# Designing a minibinder against ribosomal RNA methyltransferase H

The target was ribosomal RNA large subunit methyltransferase H, a bacterial enzyme that methylates 23S rRNA. The site spanned two of its helices and the neighbouring loops, a mixture of exposed hydrophobic side chains, charged groups and accessible backbone. All structures and binding outcomes here were predicted rather than measured.

Target sequence: MKCRLIATGERAPSWVAQGFAEYQKRLSHWMPLELVEIEPGLRGKGRDAQRATDDEGRRVLAALPKNAYVVALDVPGRPLSSEQLAQRMEHWRGQGRDLALLIGGPEGHSAEVLKSASESWSIGPLTLPHMLVRLIVAEQLYRAAAMLANHPYHRA

Starting binder, 64 residues in three helices: SLAELFKRPGPSKEDRREIKSVLDESLADYARQAAEAAGVDEEAARAYEEQYRNLLELHNWLSQ

Folding the sequences together gives this model.
């Protein structure tokens, strides 16, 4: 199972990128993780945030793998402990589809993107620093993968 | 842990201060969500409590 992390937002500082790359490397054997960055839309000066969010959403949908299982990171989504995330990852792996994890811009996801999602995962509140979200996601995925490698789960 | 992410060449002093202040708001929100879930949805409550502890560890590291 390959995972495409589609992240809308500002360019991450180098220390964020380095930390992400470390977990990306650690995950590569269990679940190859590809980062696709979507530039944020223009805001302010006669442009509203909803138009920017909708434009970002169209580009996110264009970046989806074929036949992807789509998980949106969204505040109203389901919060998951490391153990619960490991159970979800086993389920995702059993689907035989590539995984797409979606990180929205500052105002979250467009309605069109949310409609495309098969499930929603709450990584944290909207106050969570946006530049850290990709890093937190990579760490959480690695923690769950490490649990599966050490303590295989029976899904029956 | 999240703290391991900051042991490498990490954020500047200014970035740490900014991140820490925003984390204060996030921690409060996680605690609120855990309290609201308690007794209603125990799996969600445990998930929010774990997320809180992970962020608190990072917050403490950034403070010192």
């Amino acid at each position: 199972m390959k995972c495409r992390l589609i992240a809308t937002g500002e360019r991450a500082p180098s220390w964020v990128a380095q930390g992400f790359a470390e977990y990306q490397k650690r995950l590569s054997h269990w679940m190859p993780l590809e980062l696709v960055e979507i530039e944020p839309g223009l805001r302010g000066k006669g442009r509203d945030a909803q138009r920017a969010t909708d434009d970002e959403g169209r580009r996110v949908l264009a970046a989806l793998p074929k036949n992807a299982y789509v998980v949106a990171l969204d505040v109203p989504g389901r919060p998951l402990s490391s153990e619960q995330l490991a159970q979800r990852m086993e389920h995702w792996r059993g689907q035989g589809r590539d995984l797409a994890l979606l990180i929205g811009g500052p105002e979250g996801h467009s309605a069109e993107v949310l409609k495309s999602a098969s499930e929603s995962w709450s990584i944290g509140p909207l106050t969570l620093p946006h530049m850290l979200v990709r890093l937190i996601v990579a760490e959480q995925l690695y923690r769950a993968a490490a649990m599966l490698a050490n303590h295989p789960y029976h899904r029956a | 842990s999240l703290a391991e992410l900051f042991k490498r060449p990490g954020p500047s002093k200014e970035d740490r201060r900014e991140i820490k202040s925003v984390l204060d708001e996030s921690l409060a929100d996680y605690a609120r969500q855990a309290a609201e879930a308690a007794g209603v949805d125990e799996e969600a409550a445990r998930a929010y409590e774990e997320q809180y502890r992970n962020l608190l560890e990072l917050h403490n590291w950034l403070s010192q």

In the starting model, binder helix 1 lay against the target's Trp15, Tyr23 and Leu135. Helix 2 ran from that tryptophan along the target loop spanning Ile123 to Pro129, and helix 3 covered the target's Arg78 to Ser82. Each variant was compared with the parent sequence, meaning the best design up to that point.

## 1. D29N/D41Q

D29N/D41Q made little difference to predicted binding. On helix 2, the binder's Asn29 still lay against target Pro125 and added a hydrogen bond to Thr127, while binder loop residue 41 lost its salt bridge to target Arg78. The two effects may have cancelled, or both may have been small. The parent sequence was kept.

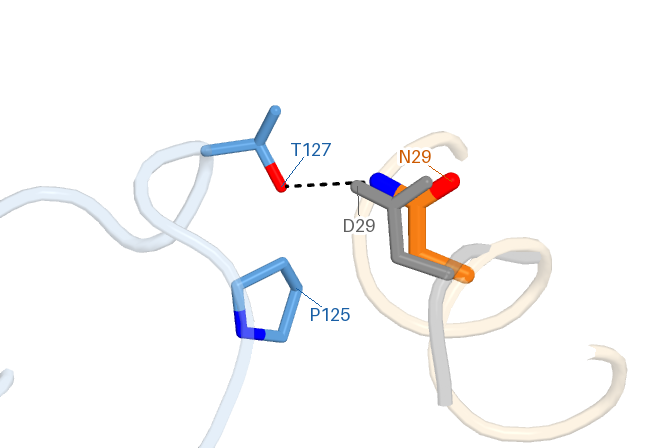
D29N beside target Pro125 and Thr127, with the old side chain gray, the new one orange and target residues blue. Here and below, any dashes link polar atoms that lie close in one sampled model; a bond that most other predictions lack is treated as absent in the text.

## 2. D15E/I19E

What D15E/I19E produced was essentially unaltered predicted binding, and it was not adopted. On binder helix 2, Glu15 grazed target Trp15 as the aspartate had, and also brushed Pro13. The binder's Glu19 kept the isoleucine's contact with the tryptophan, perhaps because its methylene groups can still lie against an indole.

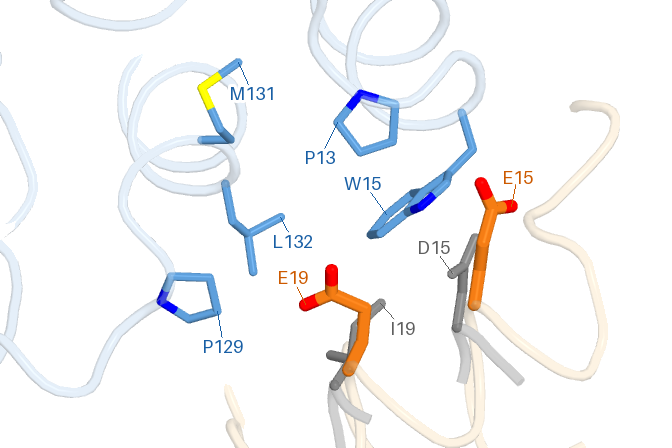
I19E and D15E with target Pro13, Trp15, Pro129, Met131 and Leu132.

## 3. S1E/D41Q

When it came to S1E/D41Q, predicted binding got worse. Binder Ser1 had made a backbone hydrogen bond to target Tyr23, and binder Asp41 the bridge to Arg78. The variant could not be placed reliably, so its contacts were unknown. Since D41Q had been tolerated alongside D29N, suspicion fell on the new negative charge near target Glu139.

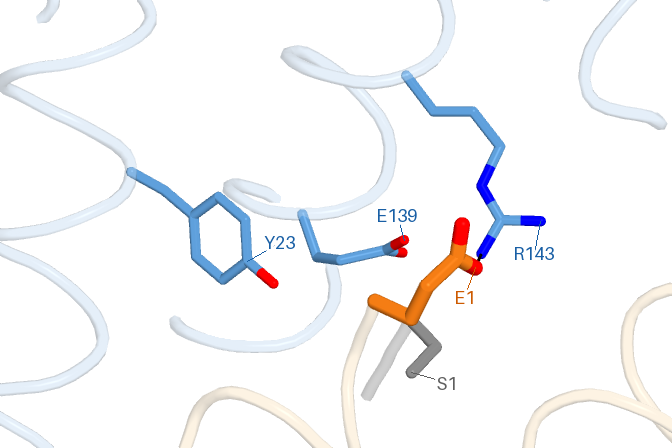
S1E near target Tyr23, Glu139 and Arg143.

## 4. L2K/Y30R

L2K/Y30R: a worse predicted binder, with no dependable bound arrangement. Leu2 of binder helix 1 had rested on target Glu139. Tyr30 of helix 2 had hydrogen-bonded to the backbone of target Ile123 and covered Gly124 and Pro125. Flexible cations probably made poor substitutes for a leucine and a flat ring, though either mutation could have been responsible.

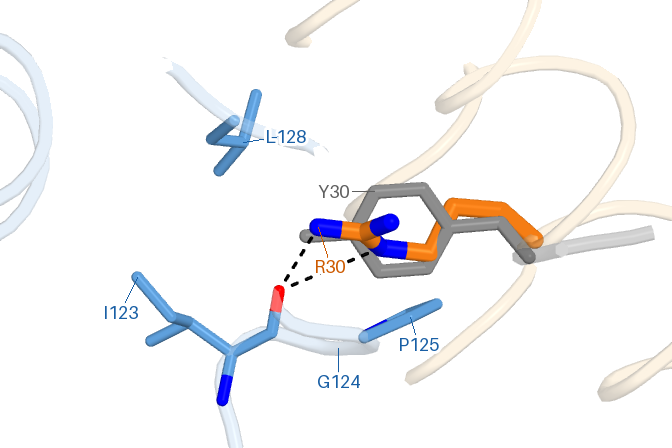
Y30R with target Ile123, Gly124, Pro125 and Leu128.

## 5. G10E/Q51G

When G10E/Q51G was introduced into the parent sequence, modelled binding held steady. Binder loop position 10 lost a glancing contact with target Trp15, and position 51 on helix 3 lost its hydrogen bond to the backbone of target Ser122. That bond apparently contributed little, as is common when polar groups can bond to water instead. Neither mutation was retained.

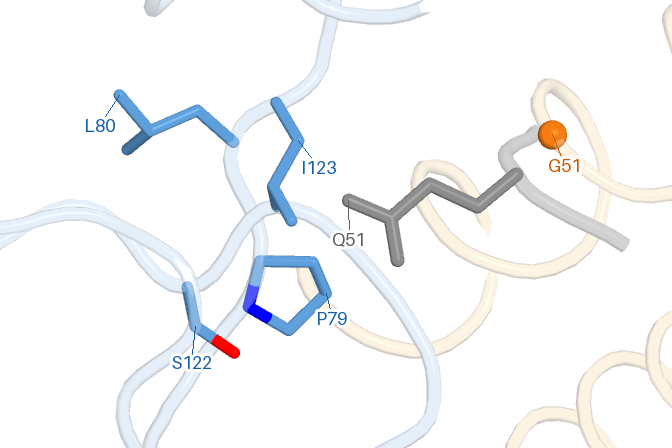
Q51G with target Pro79, Leu80, Ser122 and Ile123.

## 6. R8W/L23H

The R8W/L23H variant's engagement with the target was predicted to remain steady, and the parent sequence stayed. On binder helix 1, Trp8 only skimmed target Glu22, where the arginine had formed a salt bridge, but the mutation also removed a like charge near target Arg26, which may have compensated. On helix 2, binder His23 brushed target Leu132, and binder Val22 gained contact with target Leu128.

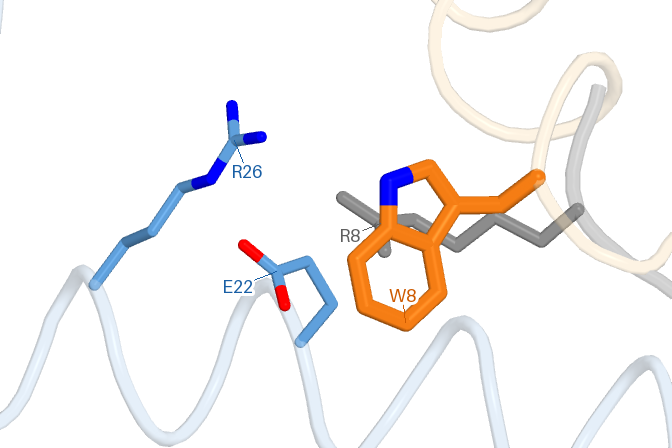
R8W beside target Glu22 and Arg26.

## 7. E25Y/D41P

E25Y/D41P made the design bind far worse in the prediction, leaving its placement uncertain. Glu25 on binder helix 2 had only grazed target Thr127, so tyrosine removed little but added bulk. Proline at binder position 41 gave up the bridge to target Arg78, a loss tolerated once before. It may also have distorted the loop leading into helix 3, although the contacts could not settle the cause.

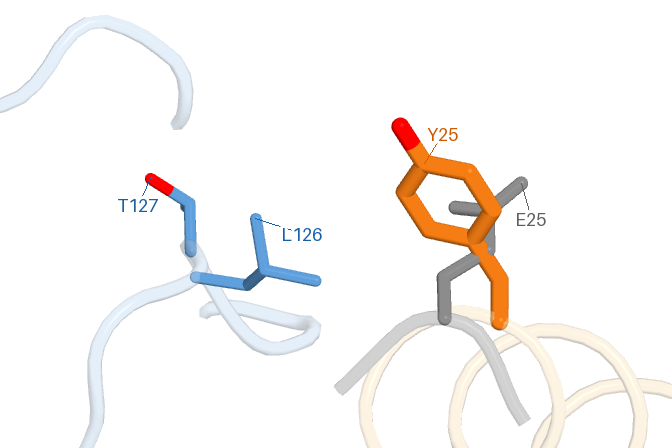
E25Y beside target Leu126 and Thr127.

## 8. A47T/Y48V

What came of A47T/Y48V was weaker predicted binding and no trustworthy model of the complex. On binder helix 3, Ala47 had fitted against target Pro79, Leu80 and Ser81, with Tyr48 leaning on the same proline. Threonine may have crowded that fit while valine withdrew an aromatic surface. Both are also β-branched, which tends to destabilize helices.

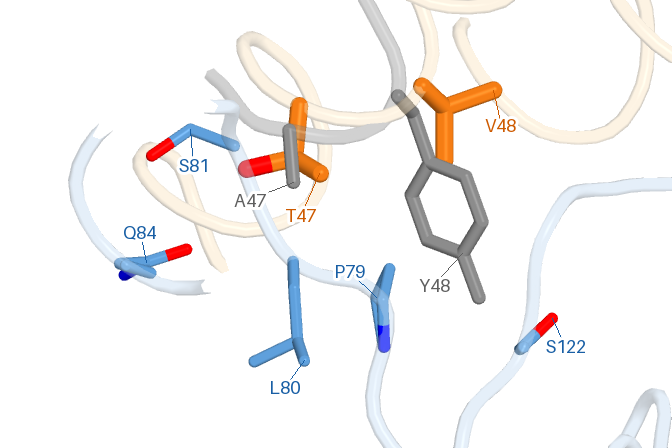
A47T and Y48V with target Pro79, Leu80, Ser81, Gln84 and Ser122.

## 9. S1R/V22F

As for S1R/V22F, computed binding stayed where it was, and the pair was set aside. The binder's Arg1 traded the hydrogen bond to target Tyr23 for marginal contacts with Tyr23, Glu139 and Arg143. On helix 2, binder Phe22 reached target Leu128 as well as Pro129, but the extra hydrophobic contact brought no net gain in this pairing.

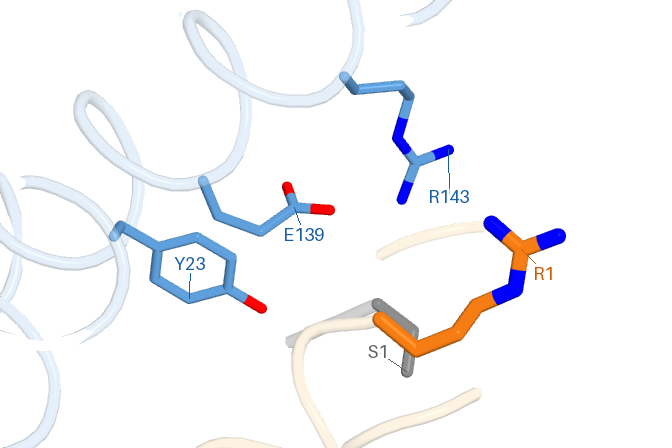
S1R near target Tyr23, Glu139 and Arg143.

## 10. F6V/D41T

F6V/D41T: a far worse binder by prediction, and one that could not be positioned with confidence. Phe6 on binder helix 1 had lain against target Trp15, and valine was probably too short to replace the ring. The binder's bridge from Asp41 to target Arg78 went too, so the loss could not be assigned to F6V alone.

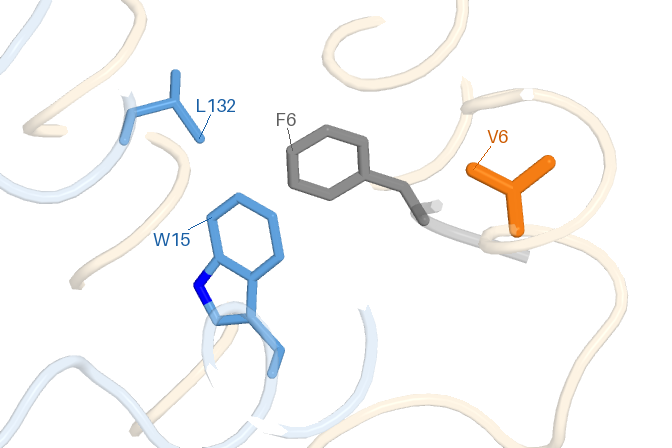
F6V with target Trp15 and Leu132.

## 11. D29Y/E50K

When D29Y/E50K entered the parent sequence, predicted binding declined sharply, and no reliable complex emerged. Binder Glu50, on helix 3, had sat against target Ser81 and accepted hydrogen bonds from both the backbone and hydroxyl of Ser82. Lysine's side chain cannot accept such bonds, which offered a plausible explanation. The bulky tyrosine beside target Pro125 may also have contributed.

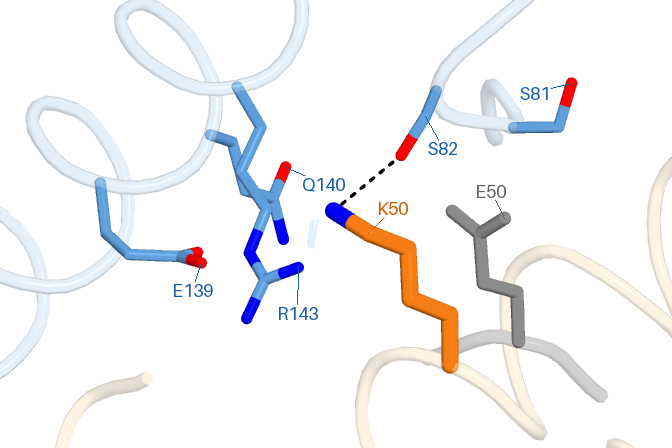
E50K with target Ser81, Ser82, Glu139, Gln140 and Arg143.

## 12. L5F/E50R

The L5F/E50R variant's engagement with the target was expected to fade, and its binding mode was unresolved. Again a cation replaced the binder's Glu50, consistent with a need for an acceptor at target Ser82. On helix 1, phenylalanine may also have been too large for the space that binder Leu5 had occupied against target Tyr23 and Leu135.

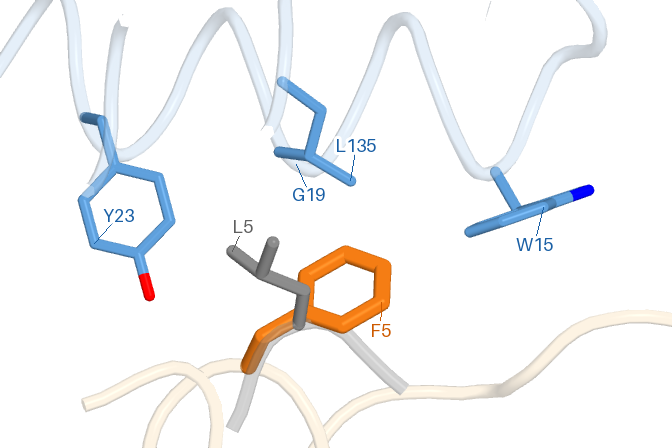
L5F with target Trp15, Gly19, Tyr23 and Leu135.

## 13. L2V/L55R

L2V/L55R made predicted binding far worse, with no credible placement on the target. Valine shortened the binder side chain that had met target Glu139. On helix 3, arginine replaced a leucine that had touched target Leu128. Burying a charge there, with target Arg143 in the vicinity, would probably be costly, although the two mutations were not separated.

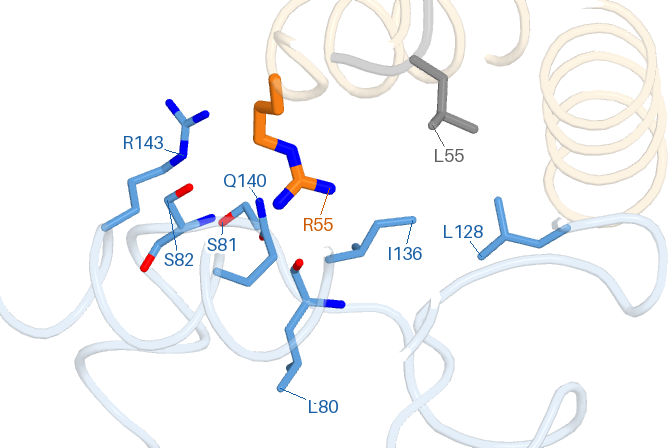
L55R, laid onto the earlier design's pose, with target residues including Leu128, Ile136, Gln140 and Arg143.

## 14. S26H/A47R

What S26H/A47R produced was much weaker predicted binding, and the new contacts could not be read. Two small binder residues had sat close to the target: Ser26 of helix 2 against Leu128, and Ala47 of helix 3 against Pro79 through Ser81. Enlarging either could have held its helix away from the surface.

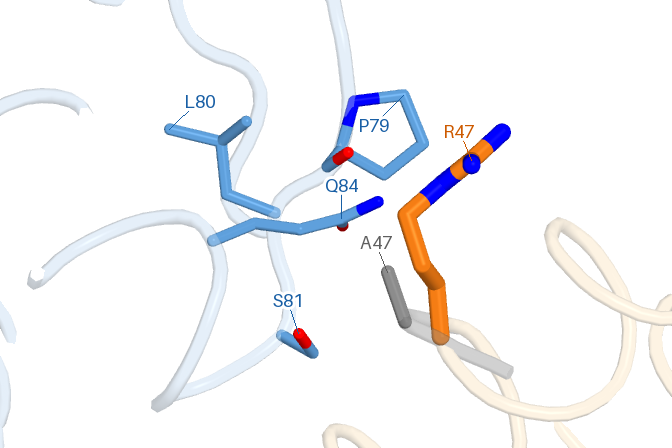
A47R with target Pro79, Leu80, Ser81 and Gln84.

## 15. L5V/S26A

When it came to L5V/S26A, predicted binding got better. The binder's Val5 kept the contact with target Tyr23 and exchanged Leu135 for Gly19 and Glu22. Binder Ala26 only brushed target Pro125 and Leu128, where serine had rested on the leucine. Smaller side chains may have let the helices seat more comfortably, and alanine favors helix formation, but the contacts alone did not explain the gain. This variant became the parent sequence.

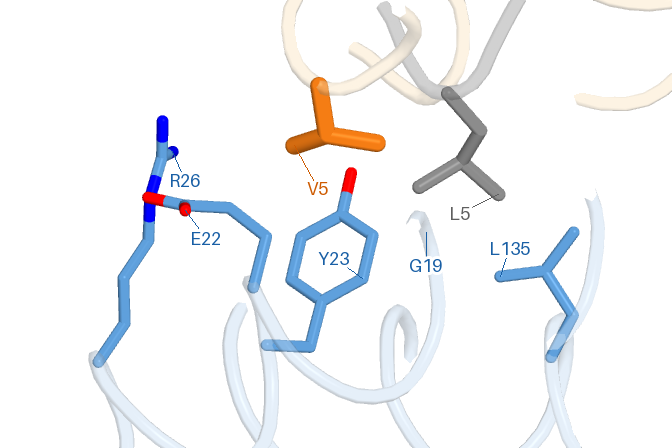
L5V with target Gly19, Glu22, Tyr23, Arg26 and Leu135.

## 16. D29L/Q51I

D29L/Q51I: a far better predicted binder. In the parent sequence, both polar residues had made only marginal contacts. Now binder Leu29 lay across target Pro125, Thr127 and Leu128, and binder Ile51 reached target Ile136. Burying this largely nonpolar surface probably drove the improvement, though each mutation's share was unknown.

The interface also shifted elsewhere. Binder Asp15, Glu18 and Val22 closed around target Trp15 as binder Pro11 left it, and the binder's Tyr30 came off target Pro125. Both mutations were carried forward.

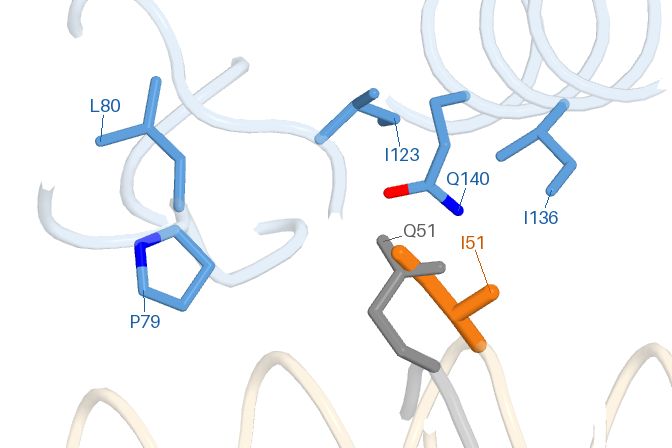
Q51I with target Pro79, Leu80, Ile123, Ile136 and Gln140.

## 17. E43K/I51W

When E43K/I51W was introduced into the new parent sequence, modelled binding declined steeply. On helix 3, binder Lys43 lost the glutamate's salt bridge to target Arg78 and held target Gln84 through a backbone hydrogen bond. Binder Trp51 hydrogen-bonded to the backbone of target Leu80 and pressed against Ile123, Ile136 and Gln140.

Farther away, binder Asp15 and Glu18 left target Trp15 while Pro11 returned to it, and binder Leu2 exchanged target Tyr23 for Ile136. Despite its added contacts, the indole may have levered the binder out of position, and the charge reversal near Arg78 could also have hurt.

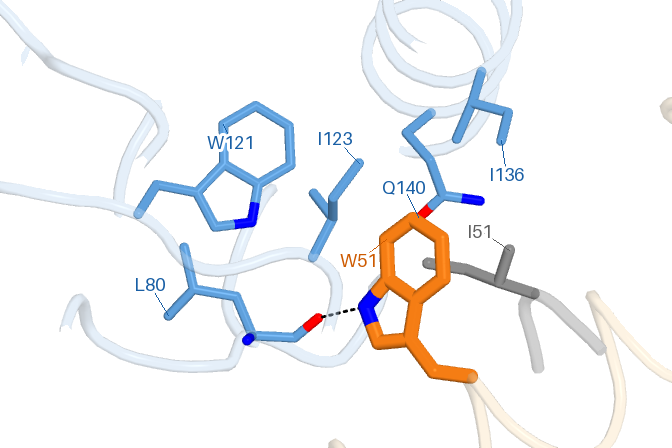
I51W with target Leu80, Trp121, Ile123, Ile136 and Gln140.

## 18. P9I/E43D

The P9I/E43D variant's engagement with the target was predicted to intensify. On binder helix 1, Ile9 reached target Gln18 where proline had made no lasting contact, and binder Phe6 gained target Gly19. The binder's Asp43 lost the bridge to target Arg78 but lay against Gln84 and kept a hydrogen bond to it. The gain may have come from the new packing, from a more regular helix without proline, or from both. This variant became the parent sequence.

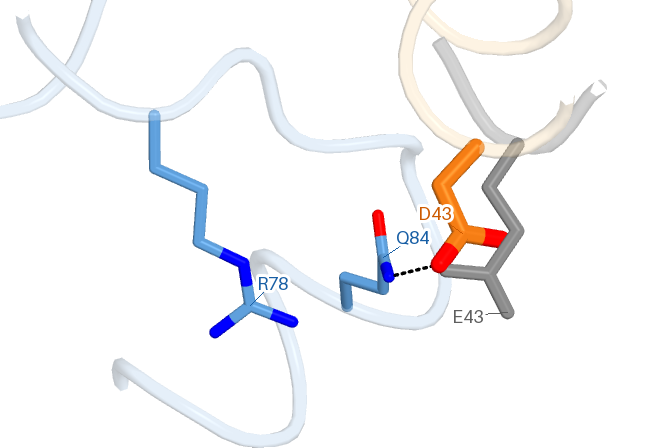
E43D beside target Arg78 and Gln84.

## 19. F6W/E18L

F6W/E18L made the design bind worse in the prediction. The binder's Trp6 still met target Trp15 and Gly19 but lost the phenylalanine's contact with Leu135. On helix 2, binder Leu18 stayed against target Trp15 without the glutamate's hydrogen bond. Either loss could have explained the decline, and neither mutation was kept.

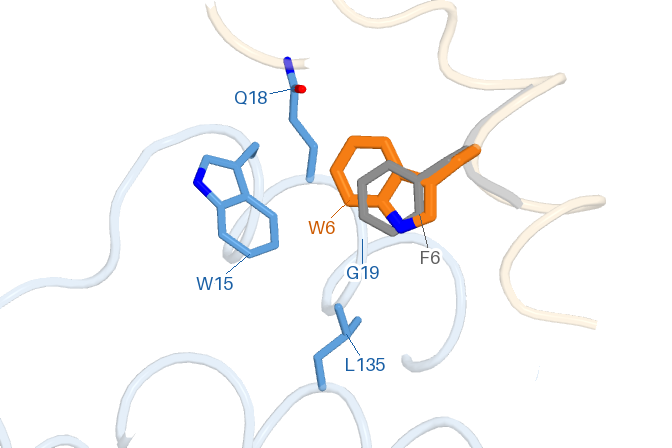
F6W with target Trp15, Gln18, Gly19 and Leu135.

## The final design and what the target wants

The best design was variant 18, carrying L5V/P9I/S26A/D29L/E43D/Q51I. It was predicted to bind far better than the starting design, with a confidently modelled interface.

Final sequence: SLAEVFKRIGPSKEDRREIKSVLDEALALYARQAAEAAGVDEDAARAYEEIYRNLLELHNWLSQ

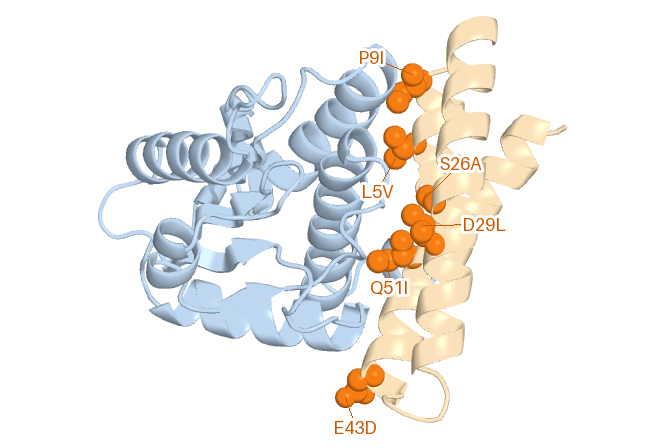
The whole final complex, with the target pale blue, the binder pale orange and side chains that differ from the start as orange spheres.

Above all, the predictions favored medium-sized aliphatic residues at binder positions 29 and 51, facing target Leu128 and Ile136 respectively; this pair gave the largest gain. Beside them, binder Tyr30 supplied both a ring for packing and a hydrogen bond to the backbone of target Ile123.

Along the target helix bearing Trp15 and Tyr23, they favored a compact valine at binder position 5, phenylalanine at 6 and isoleucine at 9. Binder residues 15, 18, 19 and 22 gathered around the tryptophan, with Glu18 providing a hydrogen bond. At the other end of the site, the preferred binder offered acceptors, Asp43 to target Gln84 and Glu50 to target Ser82, and laid Tyr48 against target Pro79. Positions 26 and 47 of the binder were best kept small.

The features to avoid were inferred from paired mutations, so each remained tentative. Predicted binding fell in variants with positive charge at binder positions 2, 30, 43, 47, 50 or 55, extra bulk at 5, 26 or 47, tryptophan at 51, proline at 41, glutamate at 1, or either replacement of Phe6. Salt bridges to target Arg78 appeared dispensable. Overall, the predictions favored hydrophobic side chains sized to fit the surface, supported by a few well-placed hydrogen bonds.